Designing a minibinder against a Rhizobiaceae HPt domain

A phenylalanine, next to a helical stretch rich in glycine and alanine, marks this site on an HPt domain-containing protein from Rhizobiaceae. Structures and changes in binding alike come from a computational model, and none is measured.

Target sequence: MRSAFKSKELAVVRSLDALKERFIERLHSDRNALNTIAKSHPVTSHIQHREIAKLAHGIAGAGGFFGFDHLSRRASEMEATLEAESTEAEQREALSSLIRELDAVIAQMRKERAL

Starting 94-residue minibinder: DDADDADDDVTARARRLIRAQARERIREARARGERVRSARVEAGGETFEVGPDDEDEEADEHALRYARLLEEDPEAEDEFFGRFRPTFTLEDED

The two are predicted to dock like this:
């Protein structure tokens, strides 16, 4: 019987949806954490770089998986900026771009969930 | 005795879940009326192609078990997304 075949596929889709929902919920706290760092004075400590890199790394991976390609790209660019020899201005611009994309995705998801 | 075997198992399960997501992306695009034949996937340093009917029930069962592991273990979830970093490019029929 082929109907059990469709049941397993639907179960996978439900689990993927659950993971996507958790990712979307995490975006709020990730955005807030990054924004707090962005509002710090011009001190860019080793600790702040490590925290930005950790958050950007997770966003880049999950973003690409769930279809948020622009978000994933901005997060990857943030990672690359931190790994390269970059100025504080370049780091702040990359961080600002990532935060703007996070805000855009959060707003988009609120509209889609309302439908 | 070799830790490489355990890494190969994780990679194989991860690929099955990634392929399931690619199939879902194809199905969603087709439901919107797009003419998509396949998805090109980049993940974990590898590139492969997924069609809408590439997997079977056994592969989906393994993908499901892995997805549920990720649901229950946030550290495993973070490692999965960070390690594989999957991206999908939907390939048009034209």
């Amino acid at each position: 019987m082929r109907s059990a075949f469709k049941s397993k596929e639907l179960a996978v889709v439900r689990s993927l949806d659950a993971l996507k929902e958790r990712f979307i919920e995490r975006l709020h706290s990730d955005r807030n954490a990054l924004n707090t760092i962005a509002k710090s004075h011009p001190v860019t400590s080793h600790i702040q770089h490590r925290e930005i890199a950790k958050l950007a790394h997770g966003i880049a991976g999950a973003g690409g998986f769930f279809g948020f390609d622009h978000l994933s790209r901005r997060a990857s660019e943030m990672e690359a900026t931190l790994e390269a020899e970059s100025t504080e201005a370049e780091q702040r611009e990359a961080l600002s771009s990532l935060i703007r994309e996070l805000d855009a995705v959060i707003a988009q998801m609120r509209k889609e969930r309302a439908l | 005795d070799d830790a490489d075997d355990a890494d190969d198992d994780v990679t194989a399960r991860a690929r099955r879940l990634i392929r399931a997501q690619a199939r879902e992306r194809i199905r969603e695009a087709r439901a919107r009326g797009e003419r998509v034949r396949s998805a090109r996937v980049e993940a974990g340093g590898e590139t492969f192609e997924v069609g809408p009917d590439d997997e079977d029930e056994e592969a989906d069962e393994h993908a499901l078990r892995y997805a549920r592991l990720l649901e229950e273990d946030p550290e495993a979830e973070d490692e999965f997304f960070g390690r594989f970093r999957p991206t999908f490019t939907l390939e048009d029929e034209d």

That phenylalanine is the target's Phe65. Each step makes substitutions in the binder and compares the result with the incumbent, the best design so far.

The first step is E24L+F81Y. The binder's Glu24, in helix 1, rests on target Val13, and its Phe81, in helix 3, covers target Gly61, Ala62, Phe65 and Phe66. In this model, binding improves, and the variant becomes the incumbent. Leu24 adds target Leu16, while Tyr81 keeps the same partners. Leucine plausibly suits its nonpolar neighbors better than a carboxylate, though either substitution could be responsible.

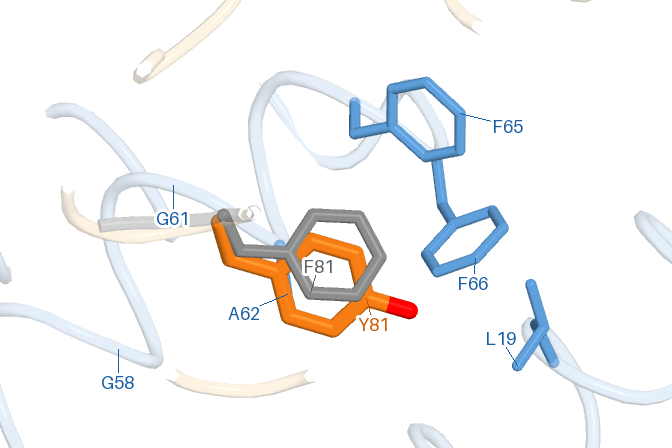
F81Y beside target Gly61, Ala62, Phe65 and Phe66, with the old side chain gray, the new one orange and target residues blue. These views use one predicted model apiece and draw its polar contacts as dashes; the discussion ignores those that don't recur across predictions.

E57R+E61R reverses two charges in helix 2, where Glu57 touches target Phe5 and Glu61 forms a salt bridge with target Lys8. The variant is predicted to bind about as well and is not kept. Arg57 still meets Phe5, but Arg61 has no stable partner, so the salt bridge seems dispensable.

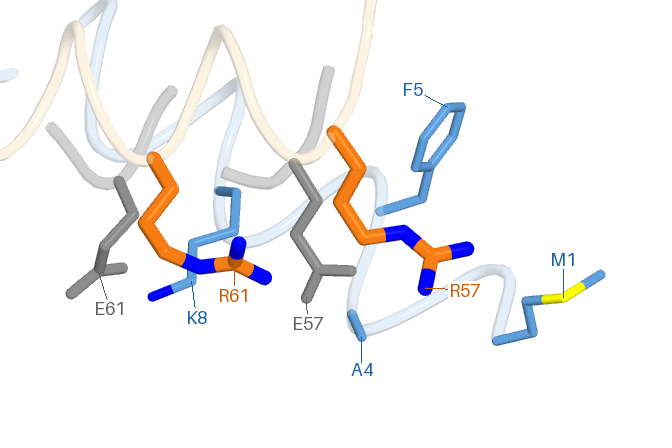
E57R+E61R near target Phe5 and Lys8.

A63H+E72A, also in helix 2, replaces an alanine against target Val12 and a glutamate that grazes target Arg22. Predicted binding deteriorates. Both new residues keep those contacts, and target Glu9 trades binder Arg27 for Arg23 as its salt-bridge partner. The contacts offer no clear explanation.

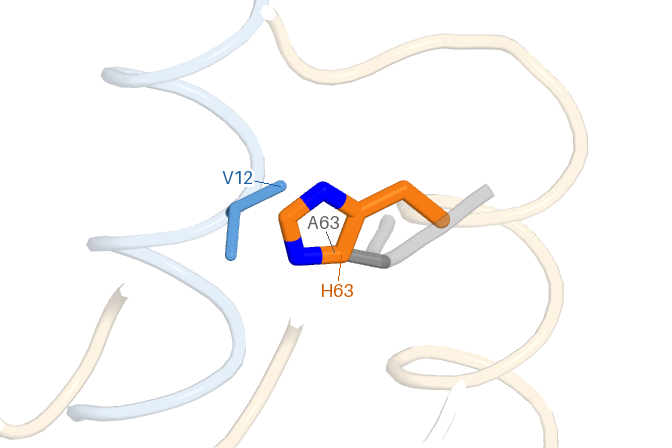
A63H beside target Val12.

Q21R+Y81F restores the original ring over the target's Gly61 patch and replaces helix 1's Gln21, which lies against target Phe65 and hydrogen-bonds to its backbone. The computed effect on target engagement is a large reduction, with no reliable bound arrangement. Since the starting design docks with Phe81, the longer, charged Arg21 is the likelier cause.

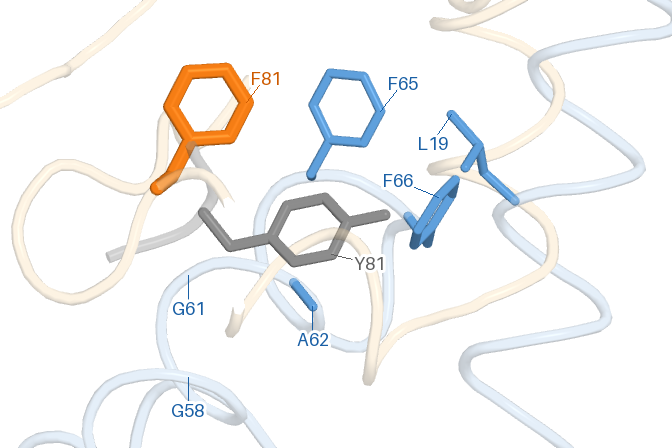
Y81F, overlaid on the incumbent's pose, near target Gly61, Ala62, Phe65 and Phe66.

In R25I+L64Y, helix 1's Arg25 only brushes target Gly64 through Gly67, while helix 2's Leu64 sits on target Ala11 and Val12. Against the incumbent, the modelled hold is neither firmer nor looser. Ile25 skims Phe65 and Tyr64 keeps leucine's partners, so the ring apparently finds nothing extra.

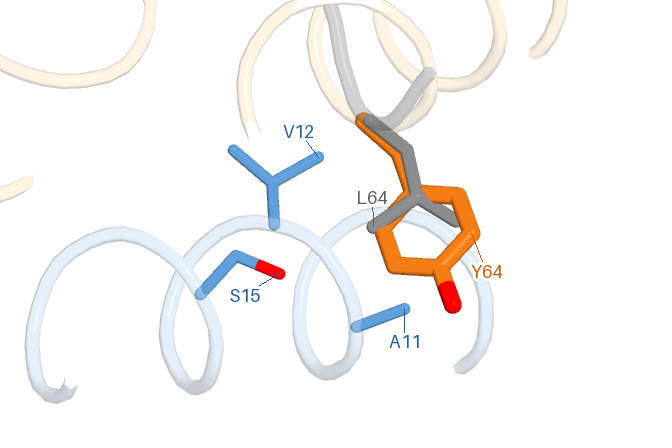
L64Y beside target Ala11, Val12 and Ser15.

L24E+D60L changes Leu24, which contacts target Val13 and Leu16, and helix 2's Asp60, which is just within reach of target Lys8, Glu9 and Val12. The pair appears to leave predicted binding no better or worse. Glu24 gives up Leu16, while Leu60 settles against target Phe5, Lys8 and Glu9. A loss and a gain may be cancelling.

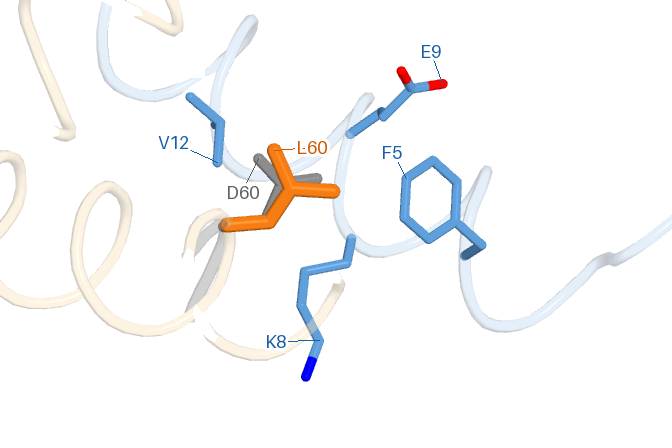
D60L among target Phe5, Lys8, Glu9 and Val12.

E55Y+L64W replaces a loop glutamate close to the like-charged target Glu9, along with the leucine on target Ala11 and Val12. The variant is expected to bind about as well. Tyr55 lies against Glu9, and Trp64 retains leucine's contacts. Position 64 seems to accept bulk without profiting from it.

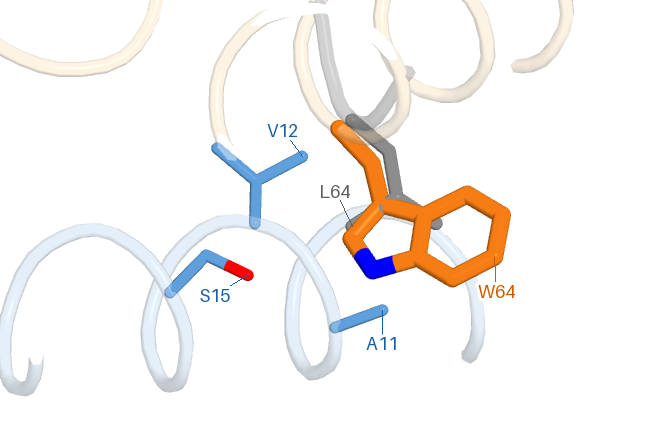
L64W beside target Ala11, Val12 and Ser15.

Next comes E71D+F80H. Helix 2's Glu71 hydrogen-bonds to target Ser15, lies along Leu19 and bonds through its backbone to Arg22. Helix 3's Phe80 leans on target Phe65. Binding deteriorates in the model. Asp71 gains a salt bridge to Arg22 but loses Ser15 and Leu19, and His80 has no lasting contact. Shorter reach at 71 and greater polarity at 80 could each contribute.

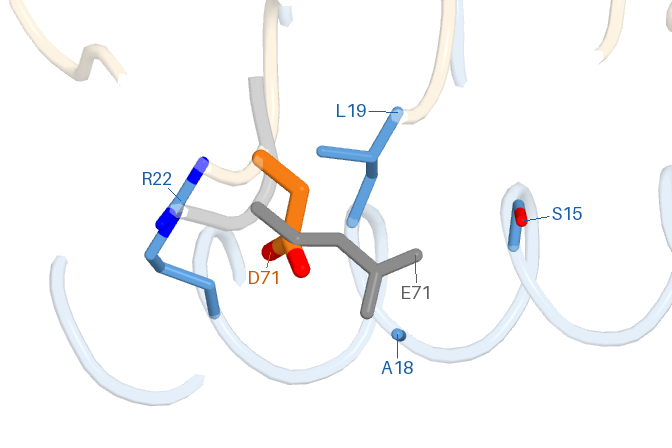
E71D near target Ser15, Leu19 and Arg22.

E57D+L70T alters Glu57, against target Phe5, and helix 2's Leu70, which rests on target Leu19 and bonds through its backbone to Arg22. Predicted engagement falls sharply. Asp57 only grazes target Lys8, Thr70 hardly reaches leucine's partners, and binder Glu71 loses its bond to target Ser15. Lost hydrophobic packing at 70 is a plausible cause, though it is not isolated.

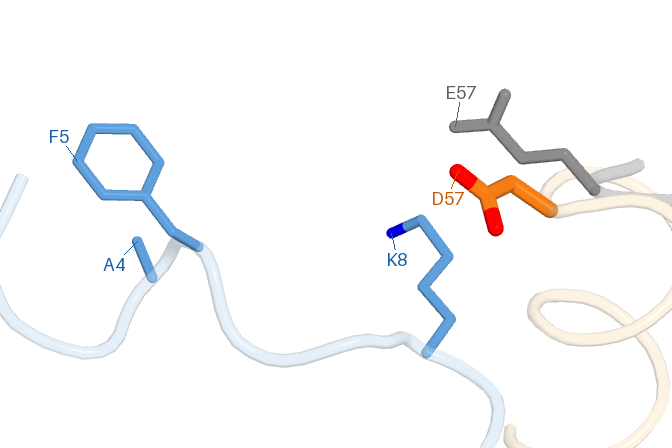
E57D near target Ala4, Phe5 and Lys8.

F80A+Y81Q removes both helix 3 rings that meet target Phe65. The modelled hold is much looser than the incumbent's. Ala80 loses contact, and Gln81 keeps target Gly61, Ala62 and Phe65 but not Phe66. Binder Leu17 and Ile18 now touch Phe65, yet apparently cannot replace the broad aromatic surfaces.

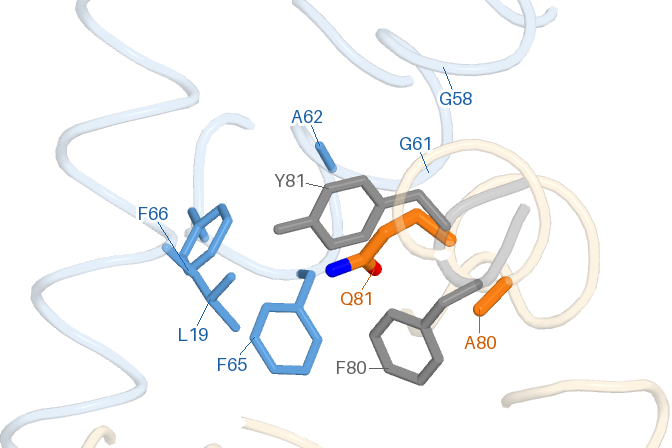
F80A+Y81Q near target Gly61, Ala62, Phe65 and Phe66.

A67V+E71R changes a helix 2 alanine that skims target Ser15 and Leu19, and the glutamate that contacts both. In this model, binding appears no better or worse. Val67 packs against both residues, while Arg71 keeps glutamate's hydrogen bonds and packing and adds target Ala18. Considered with Asp71, this suggests that length matters more than charge here.

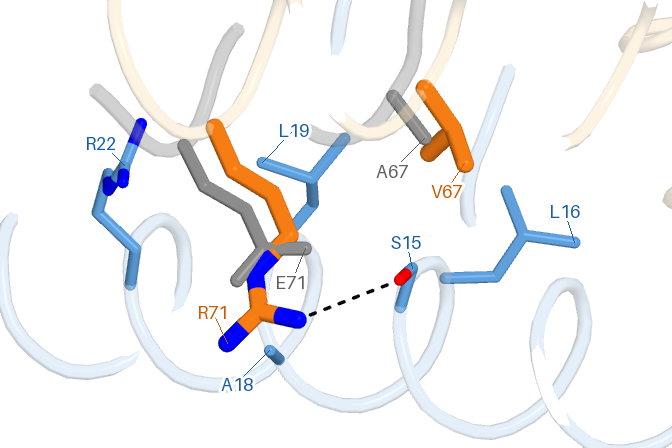
A67V+E71R along target Ser15, Ala18, Leu19 and Arg22.

F80P+P86K replaces Phe80 and the loop residue Pro86, both in contact with target Phe65. The variant is predicted to bind far worse, and the model cannot place it with confidence. Proline may distort helix 3 as well as removing a ring, and lysine brings charge to a nonpolar contact.

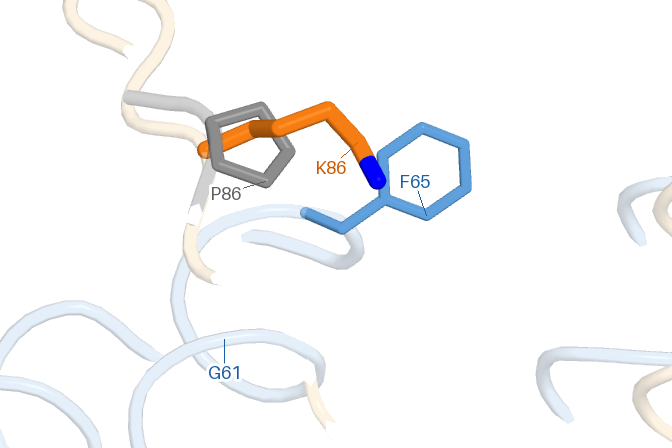
P86K, overlaid on the incumbent's pose, near target Gly61 and Phe65.

D60L+R85Q pairs the change at Asp60, on the fringe of target Lys8, Glu9 and Val12, with one at the loop's Arg85, which hydrogen-bonds to target His57 and Ser76 and forms a salt bridge with Glu79. Computed binding improves, making this the incumbent. Leu60 again meets target Phe5, Lys8 and Glu9, and Gln85 lies against target His57 and bonds to its backbone. Binder Glu57 gains a salt bridge to Lys8, while Leu24 leaves target Val13. Replacing an acid near Glu9 with a packing side chain may help, but Gln85 could also account for the gain.

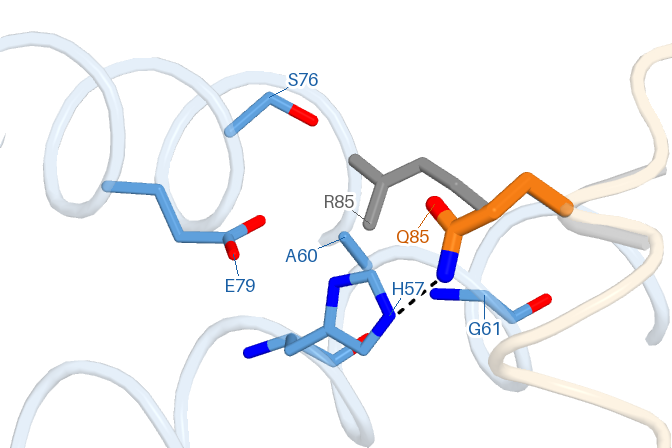
R85Q near target His57, Ser76 and Glu79.

Q21W+Y81E replaces Gln21, which contacts target Leu16 and Phe65, and Tyr81, over the Gly61 patch. Predicted engagement is greatly reduced, and no dependable pose emerges. Tryptophan may be too bulky to preserve glutamine's bond to the Phe65 backbone, and glutamate would put a charge on a nonpolar surface.

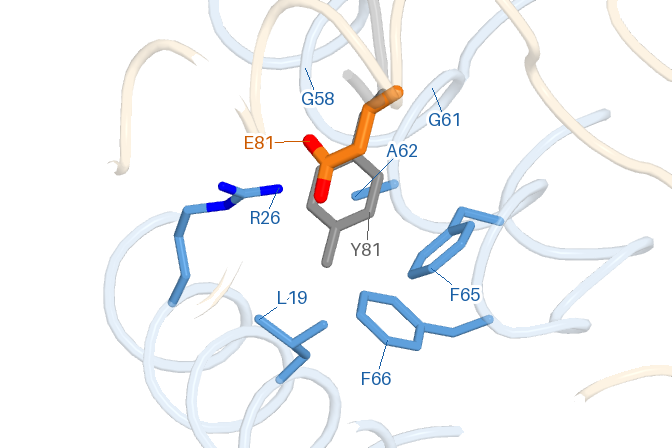
Y81E near target Gly61, Ala62, Phe65 and Phe66.

D56T+H62A changes a loop aspartate that brushes target Phe5 and a helix 2 histidine with no regular target contact. The modelled hold is neither firmer nor looser. Thr56 and Ala62 make no new contacts, as befits peripheral positions.

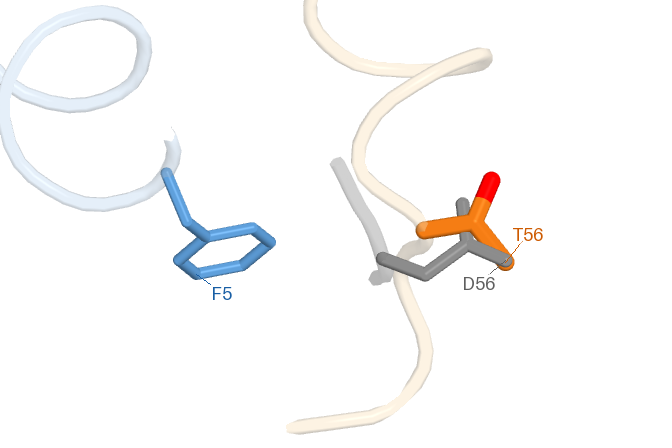
D56T beside target Phe5.

E57W+P86V replaces Glu57, now paired with target Lys8, and Pro86, on target Phe65. Predicted binding appears unchanged, and the incumbent stays. Trp57 spreads over target Ala4, Phe5 and Lys8, and Val86 keeps Phe65, though binder Tyr81 loses it. The added packing may merely offset the lost contacts.

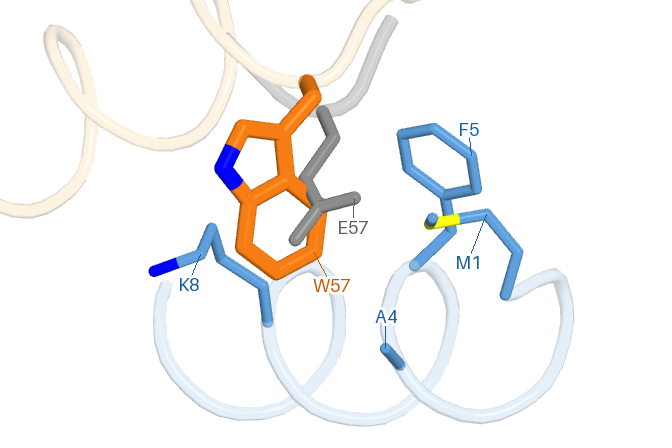
E57W near target Ala4, Phe5 and Lys8.

The best design overall carries E24L+D60L+F81Y+R85Q. It is predicted to bind better than the starting design, with a confidently modelled interface.

Its sequence is: DDADDADDDVTARARRLIRAQARLRIREARARGERVRSARVEAGGETFEVGPDDEDEEALEHALRYARLLEEDPEAEDEFYGRFQPTFTLEDED

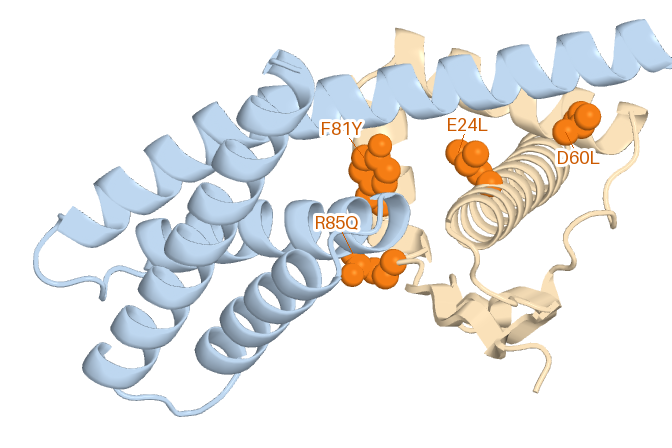
The final complex, with the target pale blue, the binder pale orange and side chains that differ from the start as orange spheres.

The predictions favor a binder that surrounds target Phe65: glutamine at 21 to bond to its backbone, aromatic rings at 80 and 81, and a compact nonpolar residue at 86. Along target Ser15, Leu19 and Arg22, they favor leucine at binder position 70 and a long side chain at 71 that can hydrogen-bond. The best design also uses leucines at 24 and 60 and glutamine at 85, and keeps its Glu77 and Asp78 paired with target Arg22 and Arg26.

Since every substitution was tried in a pair, individual assignments remain inferences. The predictions argue against arginine or tryptophan at 21, losing the rings at 80 and 81, shortening 70 or 71, and combining A63H with E72A. Extra bulk at 57 or 64 seems tolerated but brings no predicted gain.